The target is a nucleotidyltransferase domain-containing protein from Sulfobacillus thermosulfidooxidans, and the sequence used may be a single domain of it. The binding site spans one face of a helix, the following loop and an exposed strand, together with an aspartate from another loop.

Target sequence: MDRSAILHDYIQKMVAVGHPEAIVVFGSEANHTANDESDFDFLVIEQNADPPRQRAIKYQMALRPRIIASDILVRTPEELQQAVAEGNPVMREILQKGRWVYGESSTFTTS

Starting design, a minibinder of 72 residues: MSDYTDDELLAMAEGIVDYLYREDPFMGAKNALNTGIYMLAELVGIDDDEFDDEFVERFLEIVERKRRRYRR

A model of the two together, with the target as the first chain:
């Protein structure tokens, strides 16, 4: 199984159904601890007026039928900026150590 | 119409999570939790932010148990 080819395919499918400004891969795939059974963890950054629990549904549908387990978080740029300003350690870790696979990280870095 | 006990709601959650994993065995646990809570809220006619954190954790326990069943 070629995980890189599947990762690329999943990114293209998500970009086709939404309006992401960026997509960040985090967790084991980003920190070099992934194996053949590891999940993909995606943070999708998009302007989205839907309630948070509903935002990922279109992305989940676009990836079906999946062959690598994946979770998709969807946040607006404003929600991310607020989480960083509040010192949210999980969100800072994702933004600092994640792999930016779509879009540009310079929009969300302030160092 | 808030007739349902937490136990009744969690029994409904069992069926919802079975459905989700039958349709998509590789759905991540966070996605199954959030979609499952949204579906439960629609089913019982409330907003999905009305479930408290303790109920959400119990829902997550169901998700994790069923995820293991469908993935391995």
């Amino acid at each position: 199984m070629d995980r890189s080819a599947i990762l690329h395919d999943y990114i293209q499918k998500m970009v086709a159904v939404g309006h992401p400004e960026a997509i960040v891969v985090f967790g084991s795939e980003a920190n070099h601890t992934a194996n053949d059974e590891s999940d993909f963890d995606f943070l999708v950054i998009e302007q989205n007026a839907d309630p948070p629990r509903q935002r990922a549904i279109k992305y989940q549908m676009a990836l079906r039928p999946r062959i690598i387990a994946s979770d998709i978080l969807v946040r607006t740029p404003e929600e991310l900026q607020q989480a960083v300003a509040e010192g949210n350690p999980v969100m800072r870790e994702i933004l600092q150590k994640g792999r930016w696979v779509y879009g540009e990280s310079s929009t969300f870095t302030t160092s | 119409m808030s007739d349902y006990t937490d136990d009744e709601l969690l029994a409904m959650a069992e069926g919802i999570v079975d459905y989700l994993y039958r349709e998509d065995p590789f759905m991540g646990a966070k996605n199954a939790l959030n979609t499952g809570i949204y579906m439960l809220a629609e089913l019982v006619g409330i907003d999905d932010d009305e479930f408290d954190d303790e109920f959400v954790e119990r829902f997550l326990e169901i998700v994790e148990r069923k995820r293991r069943r469908y993935r391995r």

The target's helix presents Arg53, Gln54, Ile57 and Gln60, its loop runs through Arg64 to Ala69, and its strand extends from Ser70 to Leu73, with Asp39 nearby. The binder meets these mainly with its second helix and the loop leading into it. Each candidate is made from, and compared with, the best design so far, called the reference. All structures and outcomes come from calculation, and none from experiment.

## Candidate 1: N34Y

The N34Y mutant is predicted to bind more weakly than the starting design. The binder's Asn34, in the second helix, lies against the target's Arg53 and hydrogen-bonds to it. With tyrosine there, the complex cannot be modelled reliably. The ring may be too large for a place that suits a short polar group.

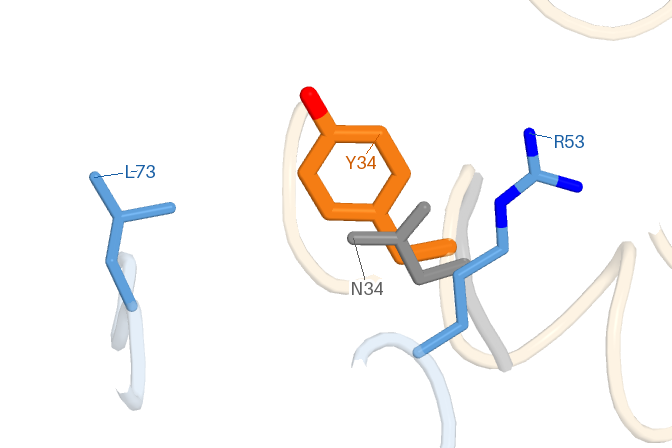
N34Y near the target's Arg53 and Leu73, with the old side chain in gray, the new one in orange and target residues in blue. These views use one predicted model apiece and draw its polar contacts as dashes; the text counts only contacts that most of the models share.

## Candidate 2: E23M

E23M leaves predicted binding essentially unchanged. Glu23, in the binder's first helix, forms a salt bridge with the target's Arg64, whereas methionine hydrogen-bonds to that arginine through its backbone. The charge pair appears dispensable, as exposed salt bridges often are. The starting design remains the reference.

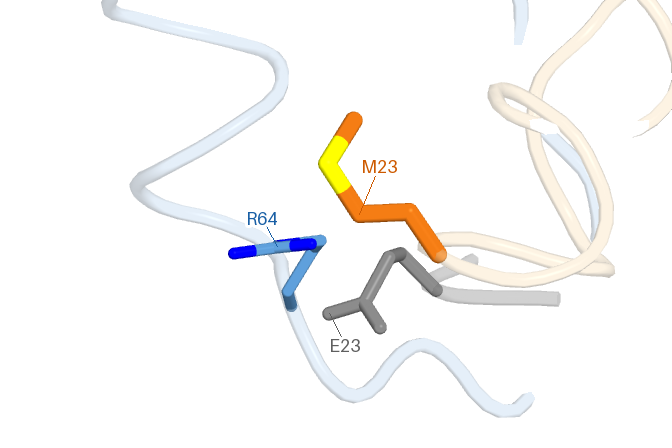
E23M beside the target's Arg64.

## Candidate 3: G28S

The calculation disfavors G28S. Gly28, in the binder's loop, makes a backbone-to-backbone hydrogen bond with the target's Ser70, and the serine variant has no dependable placement. Glycine allows close approach and unusual backbone angles, either of which this pairing may require.

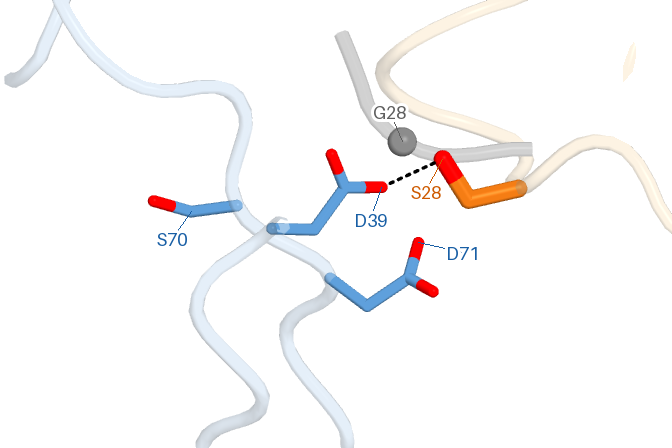
G28S with the target's Asp39, Ser70 and Asp71.

## Candidate 4: K30L and Y38D

Together, K30L and Y38D are predicted to weaken binding. In the binder's second helix, Lys30 rests against the target's Asp71 and hydrogen-bonds to it through the backbone, while Tyr38 covers the target's Gln54 and Ile57. The mutant's position on the target is uncertain. Leucine beside a carboxylate and aspartate beside an isoleucine are both plausible mismatches, but their effects cannot be separated.

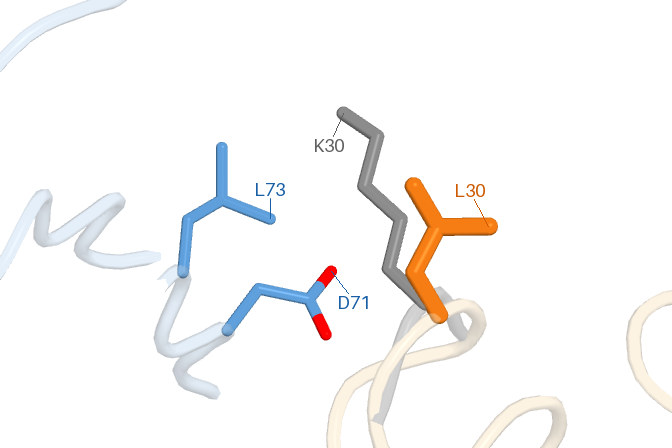
K30L, laid onto the earlier design's pose, with the target's Asp71 and Leu73.

## Candidate 5: A29P

With A29P, the binder is predicted to bind more tightly. Ala29 begins the second helix and hydrogen-bonds through its backbone to the target's Asp71. Proline gives up that bond and only grazes the target's Asp39 and Asp71, although the binder's Lys30 gains contact with the target's Leu73. Proline often suits the first turn of a helix, so the benefit may come from stiffening this junction. This candidate becomes the reference.

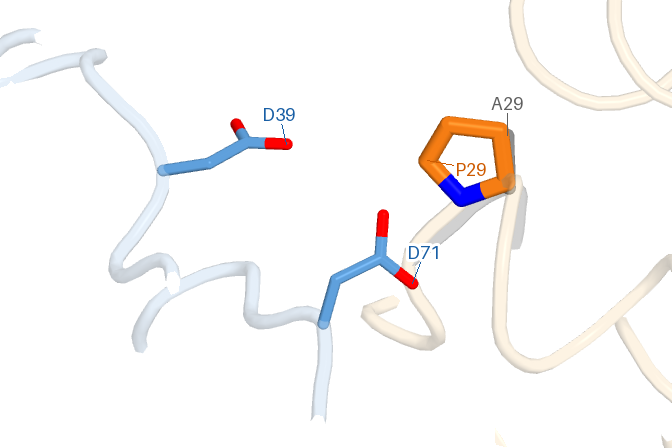
A29P next to the target's Asp39 and Asp71.

## Candidate 6: D24N, F26K and N34E

The combination of D24N, F26K and N34E is strongly disfavored. In the reference, the binder's Asp24 touches the target's Arg64 and forms a salt bridge with Arg66. The binder's Phe26 lies along the target's loop from Arg66 to Ala69, and its Asn34 engages Arg53. No trustworthy complex emerges for the mutant. Removing an acid and adding a lysine beside Arg66 could both be costly, though no single mutation can be blamed.

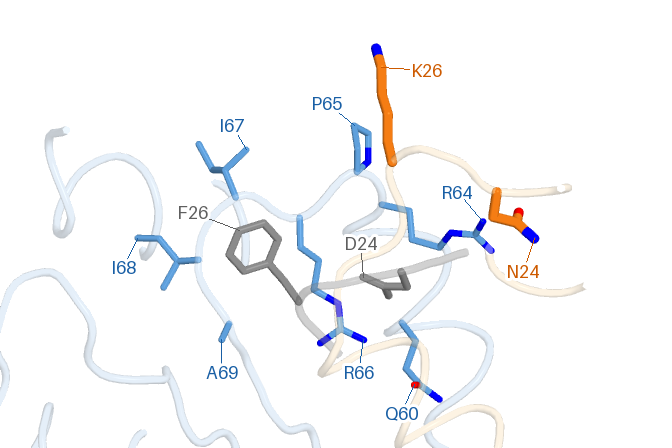
F26K and D24N, laid onto the earlier design's pose, with the target's Gln60 and the loop from Arg64 to Ala69.

## Candidate 7: E23L and M27Q

Much weaker binding is predicted for E23L with M27Q. In this reference the binder's Glu23 only brushes the target's Arg64, and its loop residue Met27 sits loosely near Gln60, Arg66 and Ser70. The mutant cannot be placed with confidence, and such faint contacts do not explain the loss. Since position 23 tolerated methionine earlier, the polar glutamine is the likelier cause, but it is not tested alone.

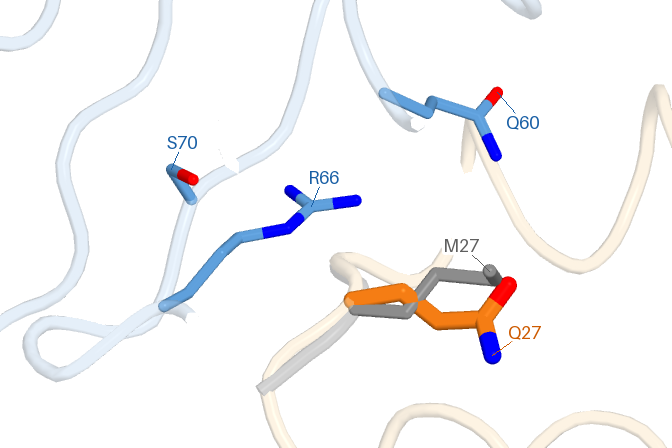
M27Q among the target's Gln60, Arg66 and Ser70.

## Candidate 8: K30N, N34D and I46V

The calculation makes little distinction between the reference and a candidate carrying K30N, N34D and I46V. The binder's Asn30 keeps the lysine's contacts with the target's Asp71 and Leu73, and Asp34 exchanges a hydrogen bond to the target's Arg53 for a salt bridge. Position 46, in a binder loop, makes no lasting contact with either side chain. The new charge pair brings no net gain in this company, and the mutations are not kept.

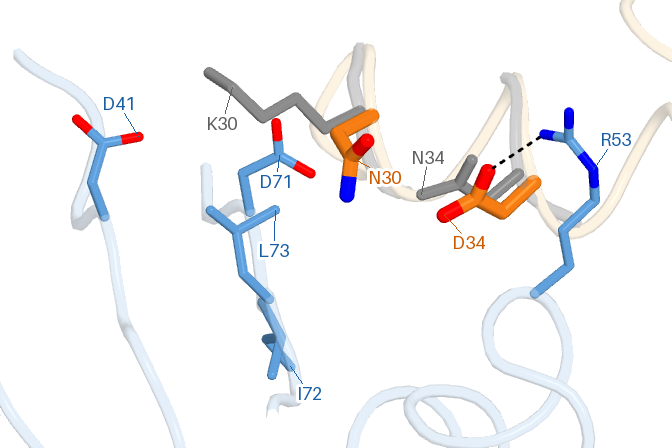
K30N and N34D with the target's Asp41, Arg53 and Asp71 to Leu73.

## Candidate 9: F26L and M27L

The pair F26L and M27L is favored by the calculation. The binder's Leu26 preserves the phenylalanine's contacts with the target's Arg66, Ile67, Ile68 and Ala69, as well as the backbone hydrogen bond to Ser70. Leu27 settles against the target's Gln60, which methionine hardly reached, and the binder's Thr35 now meets the target's Ile57. The leucines seem to seat the loop more snugly, and both pass into the new reference.

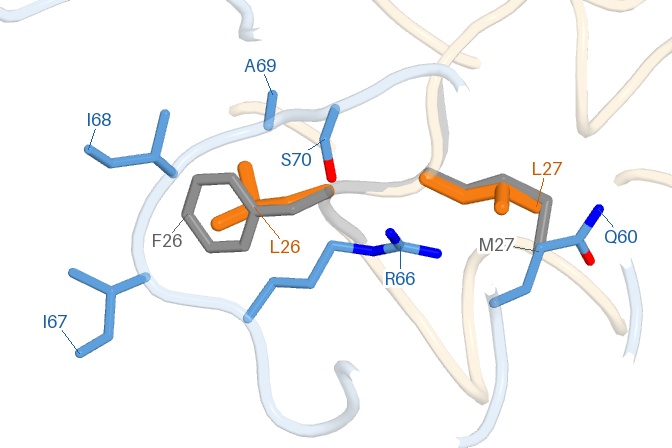
F26L and M27L against the target's Gln60 and Arg66 to Ser70.

## Candidate 10: I37V

I37V makes no appreciable difference to predicted binding. Either side chain at this position in the binder's second helix leans on the target's Arg53, so the extra carbon of isoleucine seems to add little. Ile37 stays.

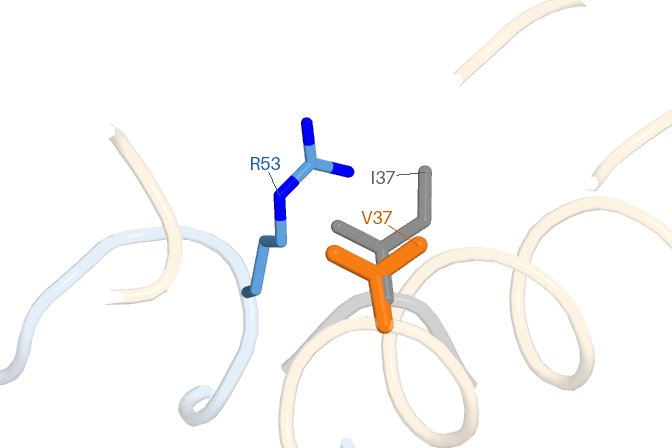
I37V beside the target's Arg53.

## Candidate 11: Y38F

Y38F is neither favored nor disfavored. Phenylalanine covers the target's Gln54 and Ile57 just as the binder's Tyr38 does, which suggests that the hydroxyl is unimportant here. The reference is unchanged.

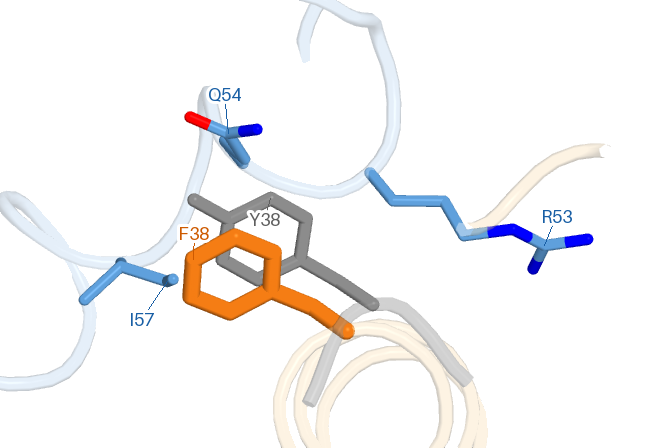
Y38F with the target's Arg53, Gln54 and Ile57.

## Candidate 12: K30N and N34D

On the present reference, K30N with N34D is predicted to bind more weakly. The binder's Asn30 adds a hydrogen bond to the target's Asp71 but loses touch with Leu73, and Asp34 again forms a salt bridge with the target's Arg53. These polar gains may not repay the lost packing and the cost of shedding water. The same mutations were tolerated alongside I46V on the previous reference, so context appears to matter.

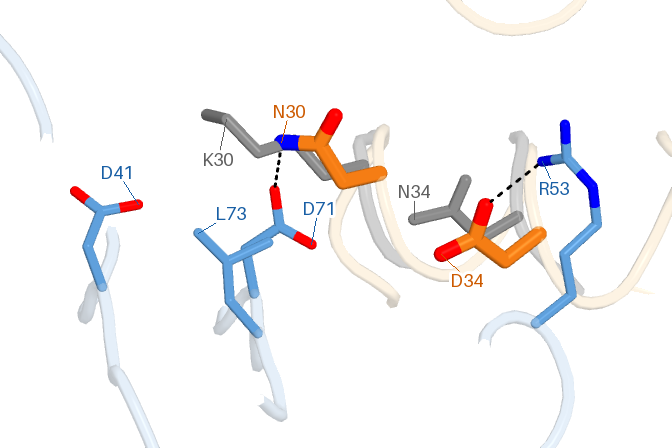
K30N and N34D near the target's Asp41, Arg53, Asp71 and Leu73.

## Candidate 13: L27V

Shortening the binder's Leu27 with L27V is disfavored. Valine touches the target's Arg66 instead of Gln60, and the contact between the binder's Thr35 and the target's Ile57 disappears. Both gains seen in candidate 9 are thus undone, suggesting that leucine's length and shape help to seat this part of the binder.

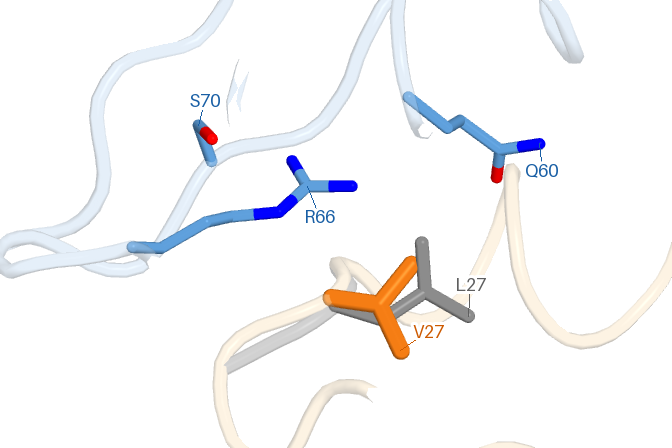
L27V with the target's Gln60, Arg66 and Ser70.

## Candidate 14: L26F and Y38F

Predicted binding weakens when L26F is combined with Y38F. Both phenylalanines keep the contacts of the residues they replace, position 26 with the target's Arg66 to Ser70 and position 38 with its Gln54 and Ile57, so the contacts offer no explanation. Because Y38F alone was neutral on this reference, the loss probably comes from position 26, where leucine may fit better than a rigid ring.

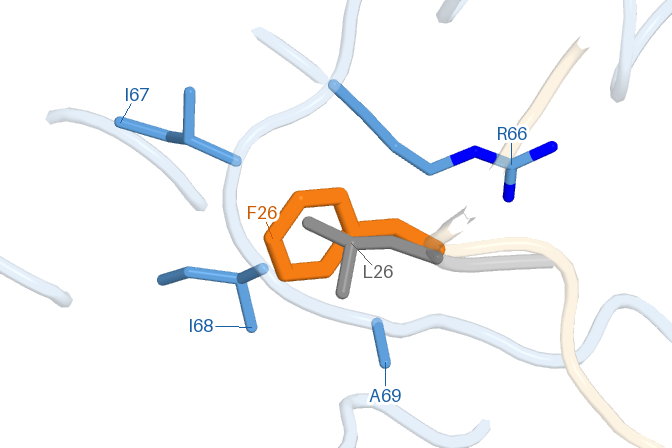
L26F along the target's Arg66, Ile67, Ile68 and Ala69.

## Candidate 15: L26D

The L26D mutant is predicted to bind far more weakly. Aspartate retains the backbone hydrogen bond to the target's Ser70 and still touches Arg66 and Ala69, but it loses Ile67 and Ile68 and forms no salt bridge with the arginine. This patch appears to need a nonpolar side chain from the binder, despite the positive charge next to it.

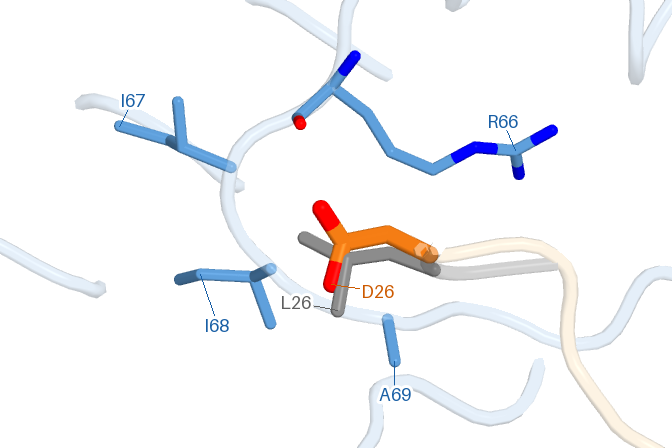
L26D at the target's loop from Arg66 to Ala69.

## Candidate 16: K30N, Y38L and R67K

Tighter binding is predicted for K30N, Y38L and R67K together. The binder's Asn30 keeps the backbone hydrogen bond to the target's Asp71 and the contact with Leu73, and adds a hydrogen bond to the backbone of Ile72. Leu38 lies against the target's Arg53 and Gln54, leaving Ile57. In the third helix, Lys67 abandons the salt bridge that arginine made with the target's Asp39.

The binder's Pro29 also closes onto Asp71, while its Thr35 parts from Ile57. A better fit along the strand may outweigh the losses, but no one mutation can be credited. All three enter the new reference.

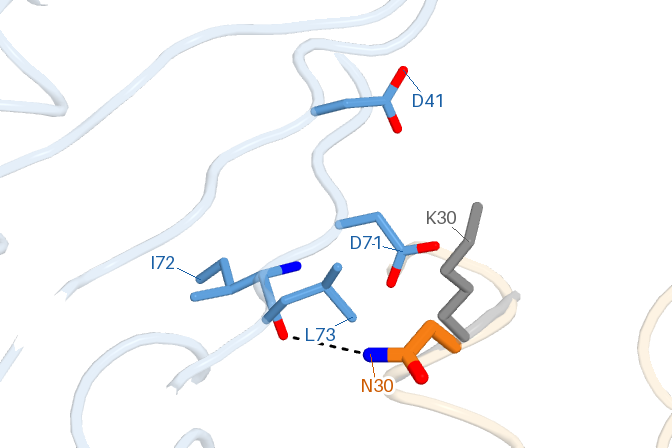
K30N with the target's Asp41, Asp71, Ile72 and Leu73.

## Candidate 17: V56L and E57N

V56L with E57N is predicted to bind about as well as the reference. Both lie in the binder's third helix, where position 56 only skims the target's Arg53 and position 57 makes no persistent contact, before or after. A new hydrogen bond from the binder's Asn31 to the target's Gln60 brings no evident benefit, and the mutations are set aside.

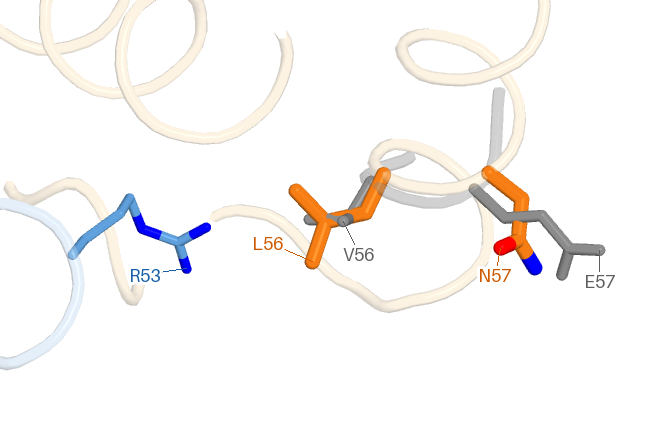
V56L and E57N, with the target's Arg53.

## Candidate 18: N34D and E42K

The calculation strongly disfavors N34D with E42K. The binder's Asp34 forms its salt bridge with the target's Arg53, and position 42, in the second helix, stays clear of the target. Elsewhere, the binder's Asn30 trades its bond to the Ile72 backbone for more contact with Asp71, and its Asp24 no longer nestles against Arg66. The charge reversal at position 42 might disturb the binder or repel this arginine-rich site, but its share of the loss is unknown.

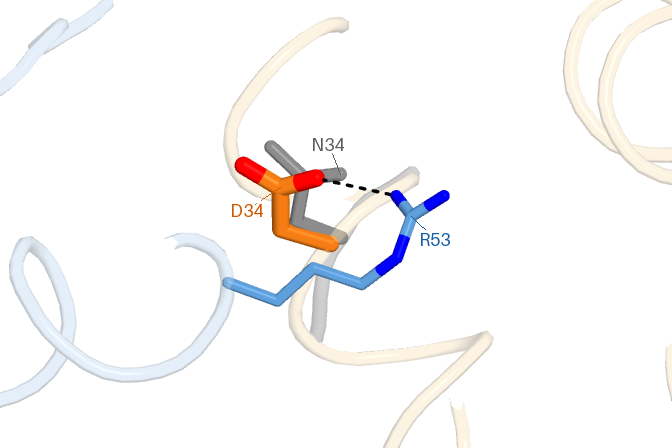
N34D beside the target's Arg53.

## The resulting design

Candidate 16 is the best overall. It carries F26L, M27L, A29P, K30N, Y38L and R67K, has a confidently modelled interface, and is predicted to bind much more tightly than the starting design.

Final sequence: MSDYTDDELLAMAEGIVDYLYREDPLLGPNNALNTGILMLAELVGIDDDEFDDEFVERFLEIVERKKRRYRR

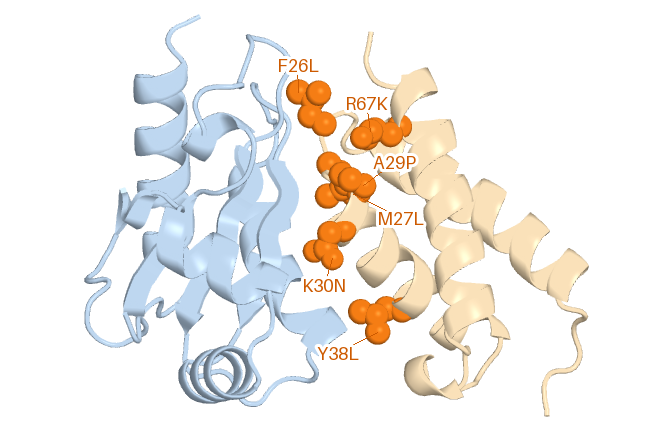
The final complex, with the target in pale blue, the binder in pale orange and the side chains that differ from the start as orange spheres.

## What the target asks of a binder

The predictions favor an interface built on binder positions 26 to 31. Leu26 covers the target's Arg66 to Ala69, Leu27 reaches Gln60, and the backbones of Leu26 and Gly28 pair with Ser70. Proline is favored at the start of the second helix, after which Asn30 and Asn31 hydrogen-bond to the target's Asp71 and the backbone of Ile72.

Along the target's helix, the favored design places small polar residues at binder positions 34 and 35, where asparagine bonds to Arg53 and threonine to Gln60. Positions 37 and 38 supply packing, with some latitude in side chain. The binder's Asp24, Asp48 and Arg71 pair with the target's Arg66, Arg53 and Asp39 respectively, although their individual worth is untested.

The calculations argue against a charge at binder position 26, a shortened side chain at 27, serine in place of Gly28 and a bulky ring at 34. Salt bridges alone are a poor guide: those of Glu23 and Arg67 can be lost without net predicted harm, and no candidate that adds one through Asp34 is favored. The predictions lean instead toward well-fitted nonpolar side chains on the target's loop and hydrogen bonds along its strand.